The starting design is a 91-residue, three-helix minibinder against the large ribosomal subunit protein eL18 of Thermoplasma acidophilum. All structures and binding outcomes here are computed predictions rather than measurements.

Target: MDVSNKVSRALTQEIETLANISRESGSKLWRDIAERLASRRRGYASVNLSKIDKYAKDGDIIVVPGYVLGVGKISKKVTVGAYKFSKTAMEKLSNSGCAFMNISEIAKDNPKGTNVKIMR

Starting design: SFFEKHKPFFATLPDLLNKGDESALKRMKRILISQKNYFQFLIDELNEFIAAGDSEKKIQKAKKQVIENGQVVKIVKIYLPKLEKKYLAKQ

This is the structural model for those sequences.
């Protein structure tokens, strides 16, 4: 992995953090996400806000192993974890009072992965 | 701005910190983290545009966004460390 690319270093740390949480908690969910993030980025999910709004319910914790994009609206009050968010996605999530963060930040507060919905 | 749109939430932060249950504290922490990360993105974007010598219009738009979100950062700086301290004490 190219150490001169700070995106690659952040991704490596994210993967290691998820793998460590999985090992300590026994959760297969965070290991599976870590493995997906360790694979080629071509295999990463890309999910628009419209899909999240359609399928999520208020209070849901949504994890996207990949990208969250800003197409559509978001009216549900959710927590979203992803590898990356577009600027438009962050703006719309922020304005709707949603939480959004790295997947490892969700895993730290929920090491077992209880009630997490994976969205692709 | 996010601060003006969500003023009632920010007004409740002291009570949530002192009296909120675990679910409320987690939600408060998650929202503050989100706003901190979004503000940092705006700062990074502005710095990128300046370094690249981007158009005056693009730079001024980025500056306006940073200014509009600056009040949220003051709140994050006050409450996120308090929330992290309280969360660790419960562990």
């Amino acid at each position: 992995m190219d150490v001169s690319n700070k995106v690659s270093r952040a991704l490596t740390q994210e993967i290691e953090t998820l793998a460590n949480i999985s090992r300590e908690s026994g959760s297969k969910l965070w290991r599976d996400i870590a493995e997906r993030l360790a694979s080629r980025r071509r295999g990463y999910a890309s999910v628009n806000l419209s899909k999240i709004d359609k399928y999520a319910k208020d209070g849901d914790i949504i994890v996207v192993p990949g990208y969250v994009l800003g197409v559509g609206k978001i009216s549900k009050k959710v927590t979203v974890g992803a590898y990356k968010f577009s600027k438009t996605a962050m703006e719309k999530l922020s304005n709707s009072g949603c939480a959004f963060m790295n997947i490892s930040e969700i895993a730290k507060d929920n090491p077992k992965g209880t009630n997490v919905k994976i969205m692709r | 701005s996010f601060f003006e749109k969500h003023k009632p939430f920010f007004a409740t932060l002291p009570d949530l910190l002192n009296k909120g249950d675990e679910s409320a504290l987690k939600r408060m922490k998650r929202i503050l983290i989100s706003q901190k990360n979004y503000f940092q993105f705006l700062i990074d974007e502005l710095n990128e545009f300046i370094a690249a010598g981007d158009s005056e219009k693009k730079i001024q738009k980025a500056k306006k966004q940073v200014i509009e979100n600056g009040q949220v950062v003051k709140i994050v700086k006050i409450y996120l460390p308090k929330l992290e301290k309280k969360y660790l004490a419960k562990q």

The binder's helix 2 makes most of the contacts. S34 lies against target A99 and F100, Y38 and F41 gather around target M90, and E45 forms a salt bridge with target K87. Helix 1 reaches target S94 and N95, and helix 3 adds hydrogen bonds from Q65. Target residues are always marked as such, and all others belong to the binder.

## Trial 1: S34F+F41W+Y87R

S34 hydrogen-bonds to the backbone of target F100, F41 rests on target K87 and M90, and Y87 in helix 3 grazes target D109. For the binder in complex with the target, this variant is predicted to reduce affinity sharply. No reliable pose emerges. Phenylalanine may be too large for position 34, though the other changes could share the blame.

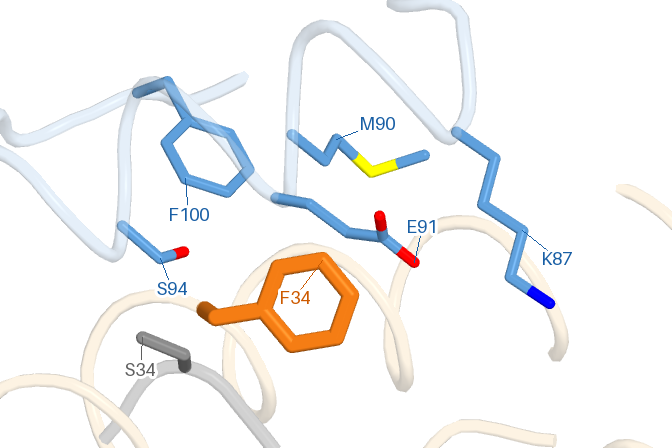
S34F near target K87, M90, E91, S94 and F100, with the old binder laid onto the new pose, the old side chain gray, the new one orange and target residues blue. Only one of the repeated predictions is pictured each time, with dashes for its possible hydrogen bonds; the text goes by what most predictions agree on, which may be fewer bonds.

## Trial 2: H6L+K26N+E45W

H6 and K26 hydrogen-bond to the backbone at target N95 and D109 respectively, and E45 pairs with target K87. Our read is probably no real difference in predicted affinity, so the start remains the running best. All those polar links go, but W45 still lies along target K87 and F9 gains contact with target G97. Either the links matter little or packing offsets their loss.

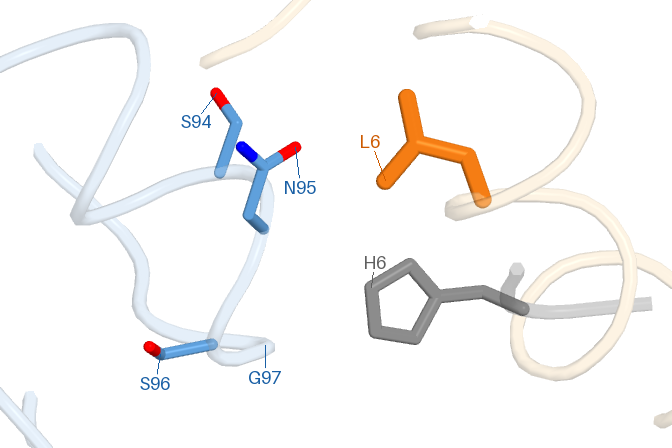
H6L beside target S94, N95, S96 and G97.

## Trial 3: H6N+K29R+Y38F

H6 bonds to target N95, K29 skims target D109, and Y38 covers target M90, E91 and F100, hydrogen-bonding to the glutamate. The set is predicted to leave complex formation about the same and is not kept. The binder sits differently, with F38 against target F85, M90 and F100. That nonpolar patch seems to accept an aromatic ring without the hydroxyl, although the new pose blurs the comparison.

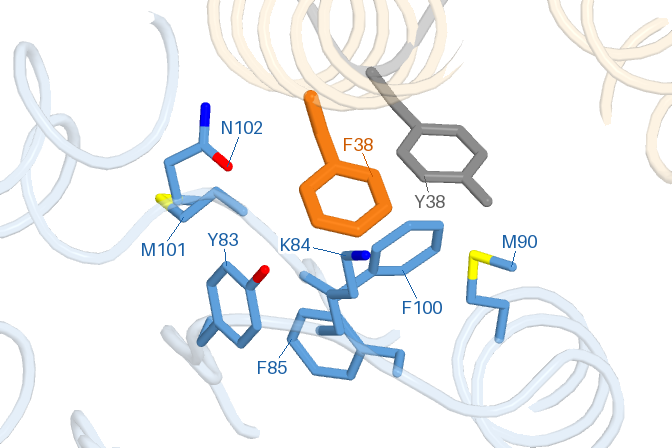
Y38F near target F85, M90 and F100, with the old binder laid onto the new pose.

## Trial 4: K5A+S34G+N37M

K5 leans on target N95, S34 sits on target A99 and F100, and N37 only just reaches target E105. The variant is predicted to enhance affinity and becomes the running best.

M37 spreads over target F85, M90, F100 and M101, G34 makes a backbone-to-backbone hydrogen bond with target F100, and I33 meets target M101. A5 loses contact, and H6 loses its hydrogen bond. Glycine plausibly lets the helix lie close to the target strand while flexible methionine covers the hydrophobic patch, but their effects cannot be separated.

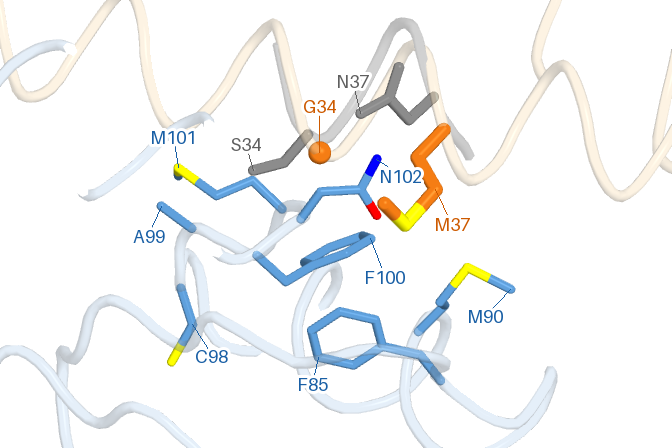
N37M and S34G with target F85, M90, A99, F100 and M101.

## Trial 5: H6N+F9L+Q71I

H6 now only brushes target S94, N95 and G97, while F9 in helix 1 and Q71 in helix 3 make no lasting contact. The set likely favors complex formation slightly in the prediction and joins the running best. None of the new side chains holds onto the target, so contacts do not explain the gain.

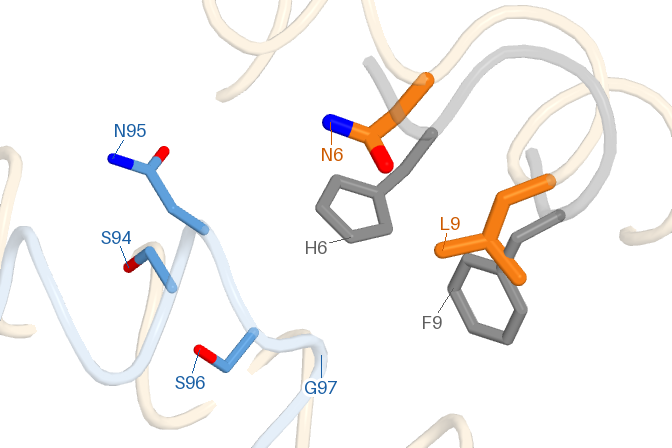
H6N and F9L with target S94, N95, S96 and G97.

## Trial 6: R30L+G34L+E45W

R30 lies on target M101 and forms a salt bridge with target D109, G34 bonds to target F100, and E45 pairs with target K87. Computed affinity falls steeply, and the binder finds no dependable pose. E45W was tolerated in trial 2, so crowding by L34 or loss of the arginine is the likelier cause.

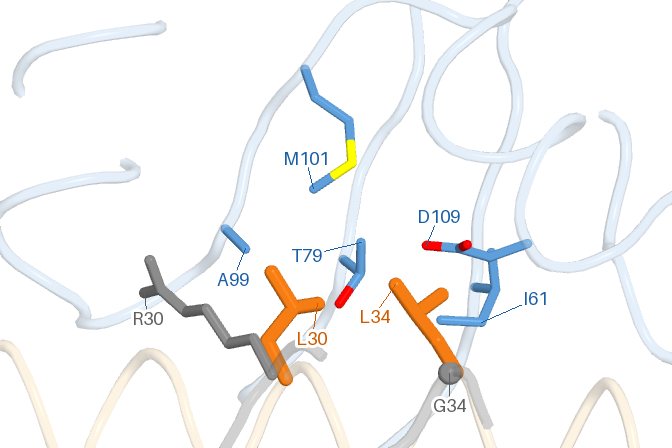
R30L and G34L near target I61, T79, A99, M101 and D109, with the old binder laid onto the new pose.

## Trial 7: R30M+Y38H+L42D

R30 pairs with target D109, Y38 spans target M90, E91 and F100, and L42 grazes target K87. Our read is probably a large loss in predicted affinity. D42 gains a salt bridge with target K87, but M30 cannot keep the one with target D109, and both the ring at 38 and the G34 hydrogen bond let go of target F100. A new charge pair at the edge apparently cannot make up for a loosened center.

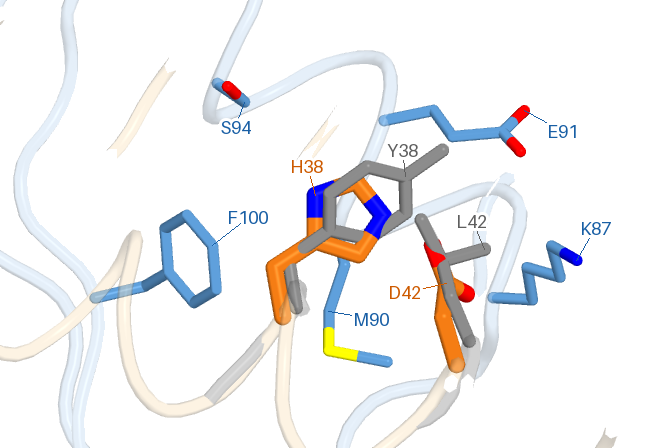
Y38H and L42D with target K87, M90, E91, S94 and F100.

## Trial 8: F2Q+L42N+Y87A

F2 rests on target S94, L42 lightly touches target K87, and Y87 lies against target D109. Modelled complex formation is essentially unaffected, and the running best stands. Q2 keeps only faint contact, and N42 and A87 have none that lasts. Y38 and Q65 lose their hydrogen bonds, while A5 meets target N95 and Q35 bonds to the backbone of target S94. The lost contacts appear replaceable.

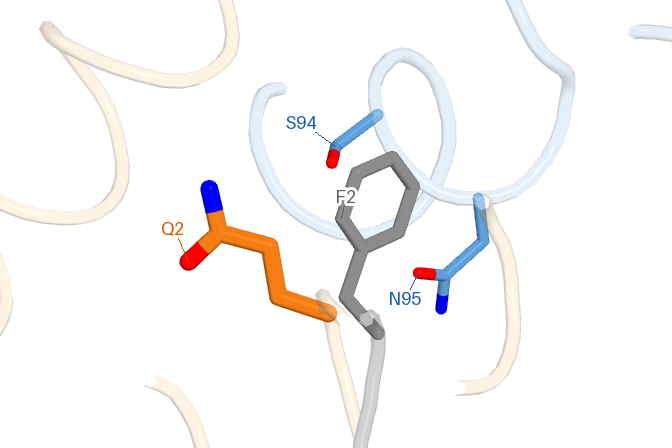
F2Q beside target S94 and N95.

## Trial 9: F2H+I31T+M37Q

F2 contacts target S94, I31 sits on target A99, and M37 covers the hydrophobic patch. This variant is expected to be strongly affinity-reducing. Q37 hydrogen-bonds to target E105 but leaves target F85, M90 and F100. T31 scarcely reaches the target, and Y38 slips off target F100. Lost nonpolar packing probably outweighs the new hydrogen bonds, which include one from H2 to target N95.

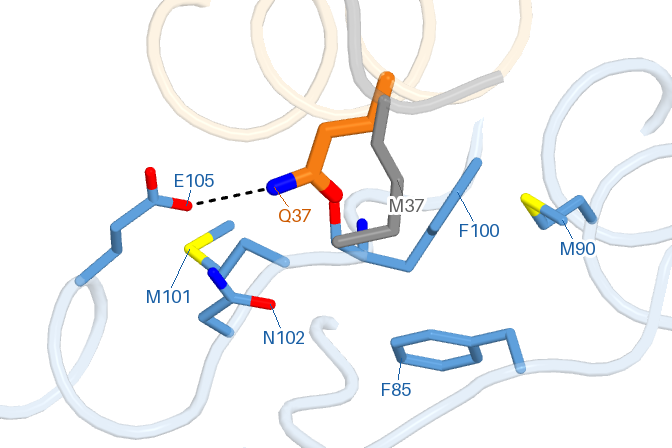
M37Q with target F85, M90, F100, M101 and E105.

## Trial 10: K29N+G34Y+Y87M

In the running best, K29 forms a salt bridge with target D109, Y87 leans on the same residue, and G34 bonds to target F100. We read the prediction as a probable large drop in affinity. The binder shifts pose, N29 and M87 lose contact, and Y34 meets target F85, M101 and N102. The tyrosine likely finds room only by displacing the helix.

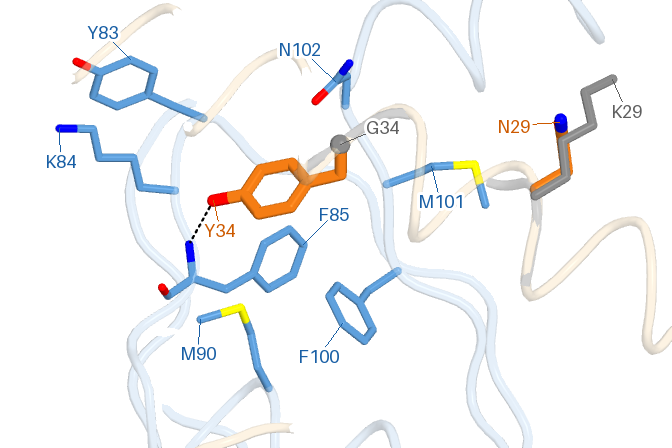
G34Y and K29N near target F85, F100, M101 and N102, with the old binder laid onto the new pose.

## Trial 11: K29Y+G34Y+Y38F

K29 pairs with target D109, while G34 and Y38 both engage target F100. These changes are predicted to disfavor complex formation heavily, and no trustworthy pose results. Y38F was tolerated in trial 3, so suspicion falls on what this trial shares with trial 10: tyrosine at 34 and loss of the K29 charge.

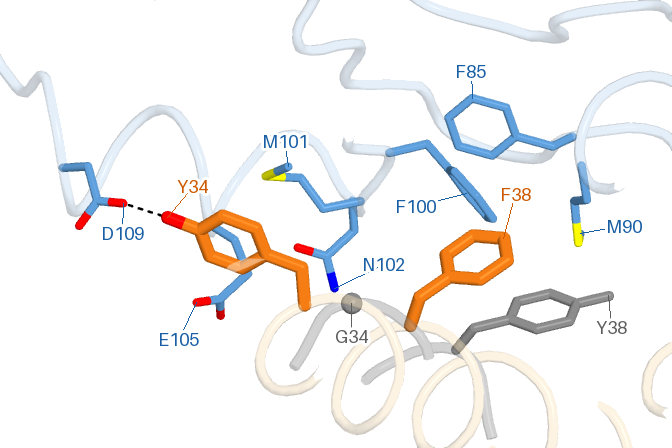
Y38F and G34Y near target F85, M90, F100 and M101, with the old binder laid onto the new pose.

## Trial 12: F2S+I31E+Q65K

F2 touches target S94, I31 covers target A99, and Q65 hydrogen-bonds to target K87. The variant's computed affinity is far lower. K65 forms a salt bridge with target E91, but E31 hardly makes contact, K29 and R30 lose their bridges to target D109, and M37 leaves target F85. Together with trial 9, this suggests that position 31 needs a nonpolar side chain.

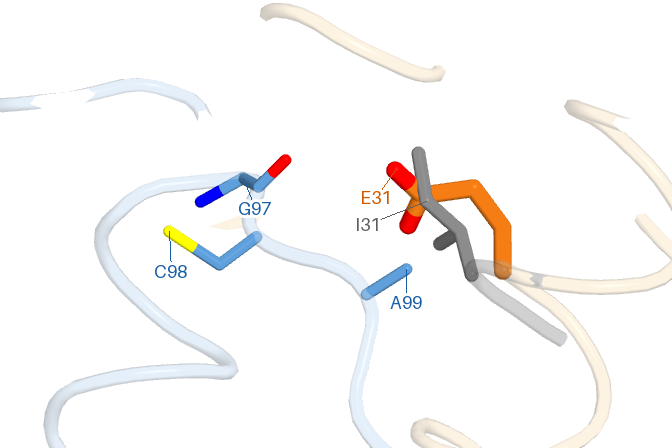
I31E beside target G97, C98 and A99.

## Trial 13: F2N+G34V+Y87R

F2, G34 and Y87 contact target S94, F100 and D109 respectively. Our read is probably a severe loss in predicted affinity. The binder cannot be placed with confidence. Positions 2 and 87 accepted other changes in trial 8, so even valine may be too bulky at 34, although a cost from R87 cannot be excluded.

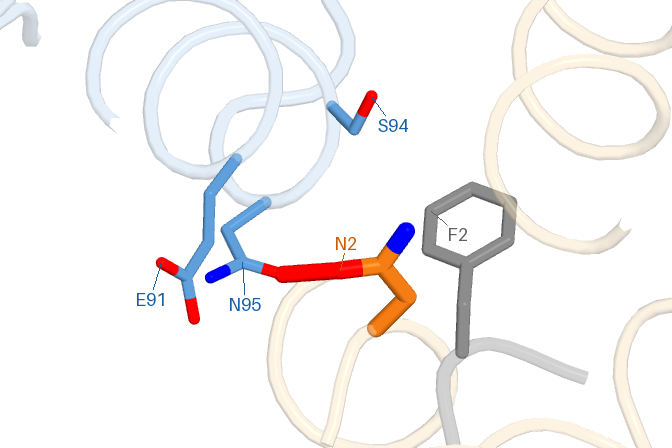
F2N with target E91, S94 and N95.

## Trial 14: R27T+I33M+E45Y

R27 hydrogen-bonds to the backbone of target G97, I33 skims target F100, M101 and E105, and E45 pairs with target K87. The set likely disfavors modelled complex formation by a wide margin. M33 settles on target M101 and E105, but T27 loses contact, Y45 only grazes target K87, and Y38 comes off target F100. Losses spread along helix 2 may add up to more than the methionine returns.

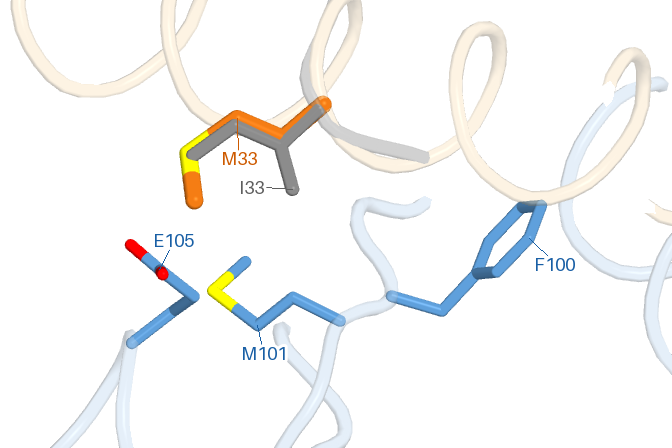
I33M with target F100, M101 and E105.

## Trial 15: L42Q+Q65W+Y87N

L42 brushes target K87, Q65 hydrogen-bonds to it, and Y87 rests on target D109. This variant is predicted to reduce affinity. W65 and N87 make no stable contact, Q35 loses its bond to target S94, and Y38 loses both its bond to target E91 and its packing on target F100. Trial 8 tolerated similar changes at 42 and 87, so the bulky tryptophan may be disturbing helix 2.

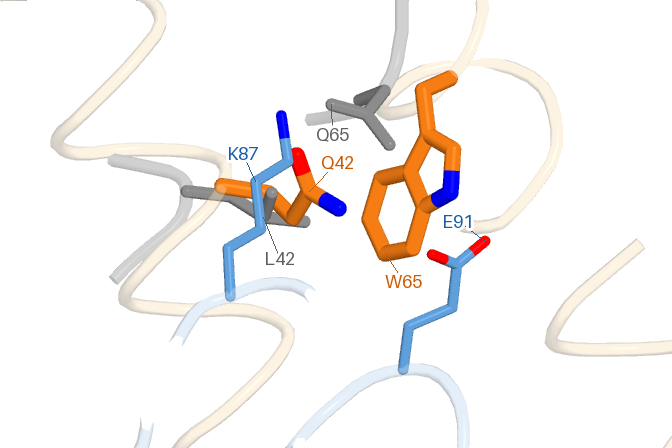
Q65W and L42Q beside target K87 and E91.

## Trial 16: F2S+R30W+G34L

F2 lies on target S94, R30 engages target M101 and D109, and G34 bonds to target F100. The prediction reads as a probable steep loss in affinity, with no credible pose. As in trial 6, leucine at 34 could hold the helix off the strand, and losing the R30 salt bridge may add to the cost.

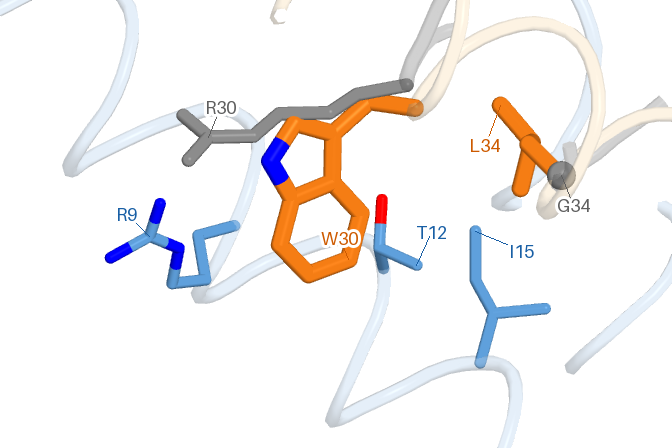
R30W and G34L near target R9, T12 and I15, with the old binder laid onto the new pose.

## Trial 17: K7A+R27M+N69Q

R27 bonds to the backbone of target G97, while K7 in helix 1 and N69 in helix 3 have no lasting contact. The set is predicted to favor complex formation strongly and becomes the running best.

M27 lies on target C98 and A99, Q69 grazes target S94, and A7 stays out of contact. Helix 1 engages differently: P8 meets target S96, and L9 rests on target G97 and makes a backbone-to-backbone hydrogen bond with target N95. The F2 contact, the K29 salt bridge and the Y38 hydrogen bond are lost. Methionine may suit this small nonpolar surface better than arginine and let helix 1 settle on the loop, but no change is tested alone.

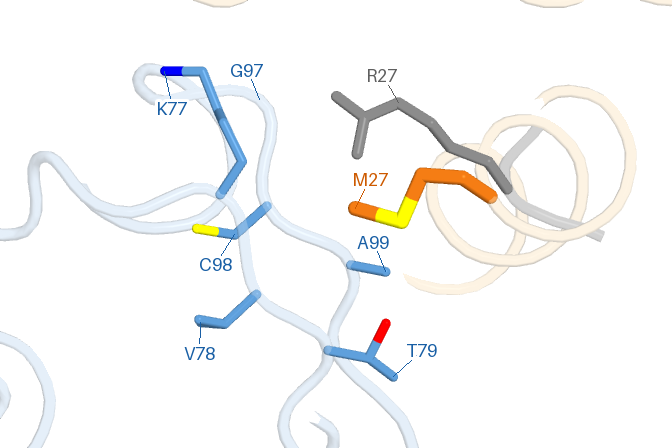
R27M with target K77, V78, T79, G97, C98 and A99.

## The overall best and what the target wants

The overall best carries K5A+S34G+N37M, H6N+F9L+Q71I and K7A+R27M+N69Q, and is predicted to bind far better than the start.

Final design: SFFEANAPLFATLPDLLNKGDESALKMMKRILIGQKMYFQFLIDELNEFIAAGDSEKKIQKAKKQVIEQGIVVKIVKIYLPKLEKKYLAKQ

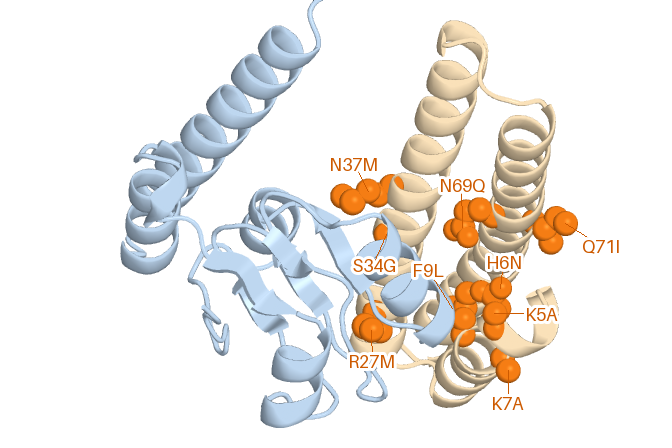
The whole final complex, with the target pale blue, the binder pale orange and side chains that differ from the start as orange spheres.

Because changes always came in groups, preferences at single positions are inferences. The predictions favor a helix lying close to the strand around target F100, with glycine at 34 making a backbone hydrogen bond. They favor methionine at 37 and aromatic rings at 38 and 41 to cover the patch of target F85, M90 and F100, and nonpolar side chains at 27 and 31 against target A99. Around this center, the best design pairs R30 with target D109, Q35 with target S94, and E45 and Q65 with target K87, while P8 and L9 follow the target loop.

The predictions argue against bulky or branched side chains at 34, polar ones at 31 and 37, and anything that pulls the ring at 38 off target F100. An added salt bridge or hydrogen bond at the rim is not expected to repay lost packing in the center.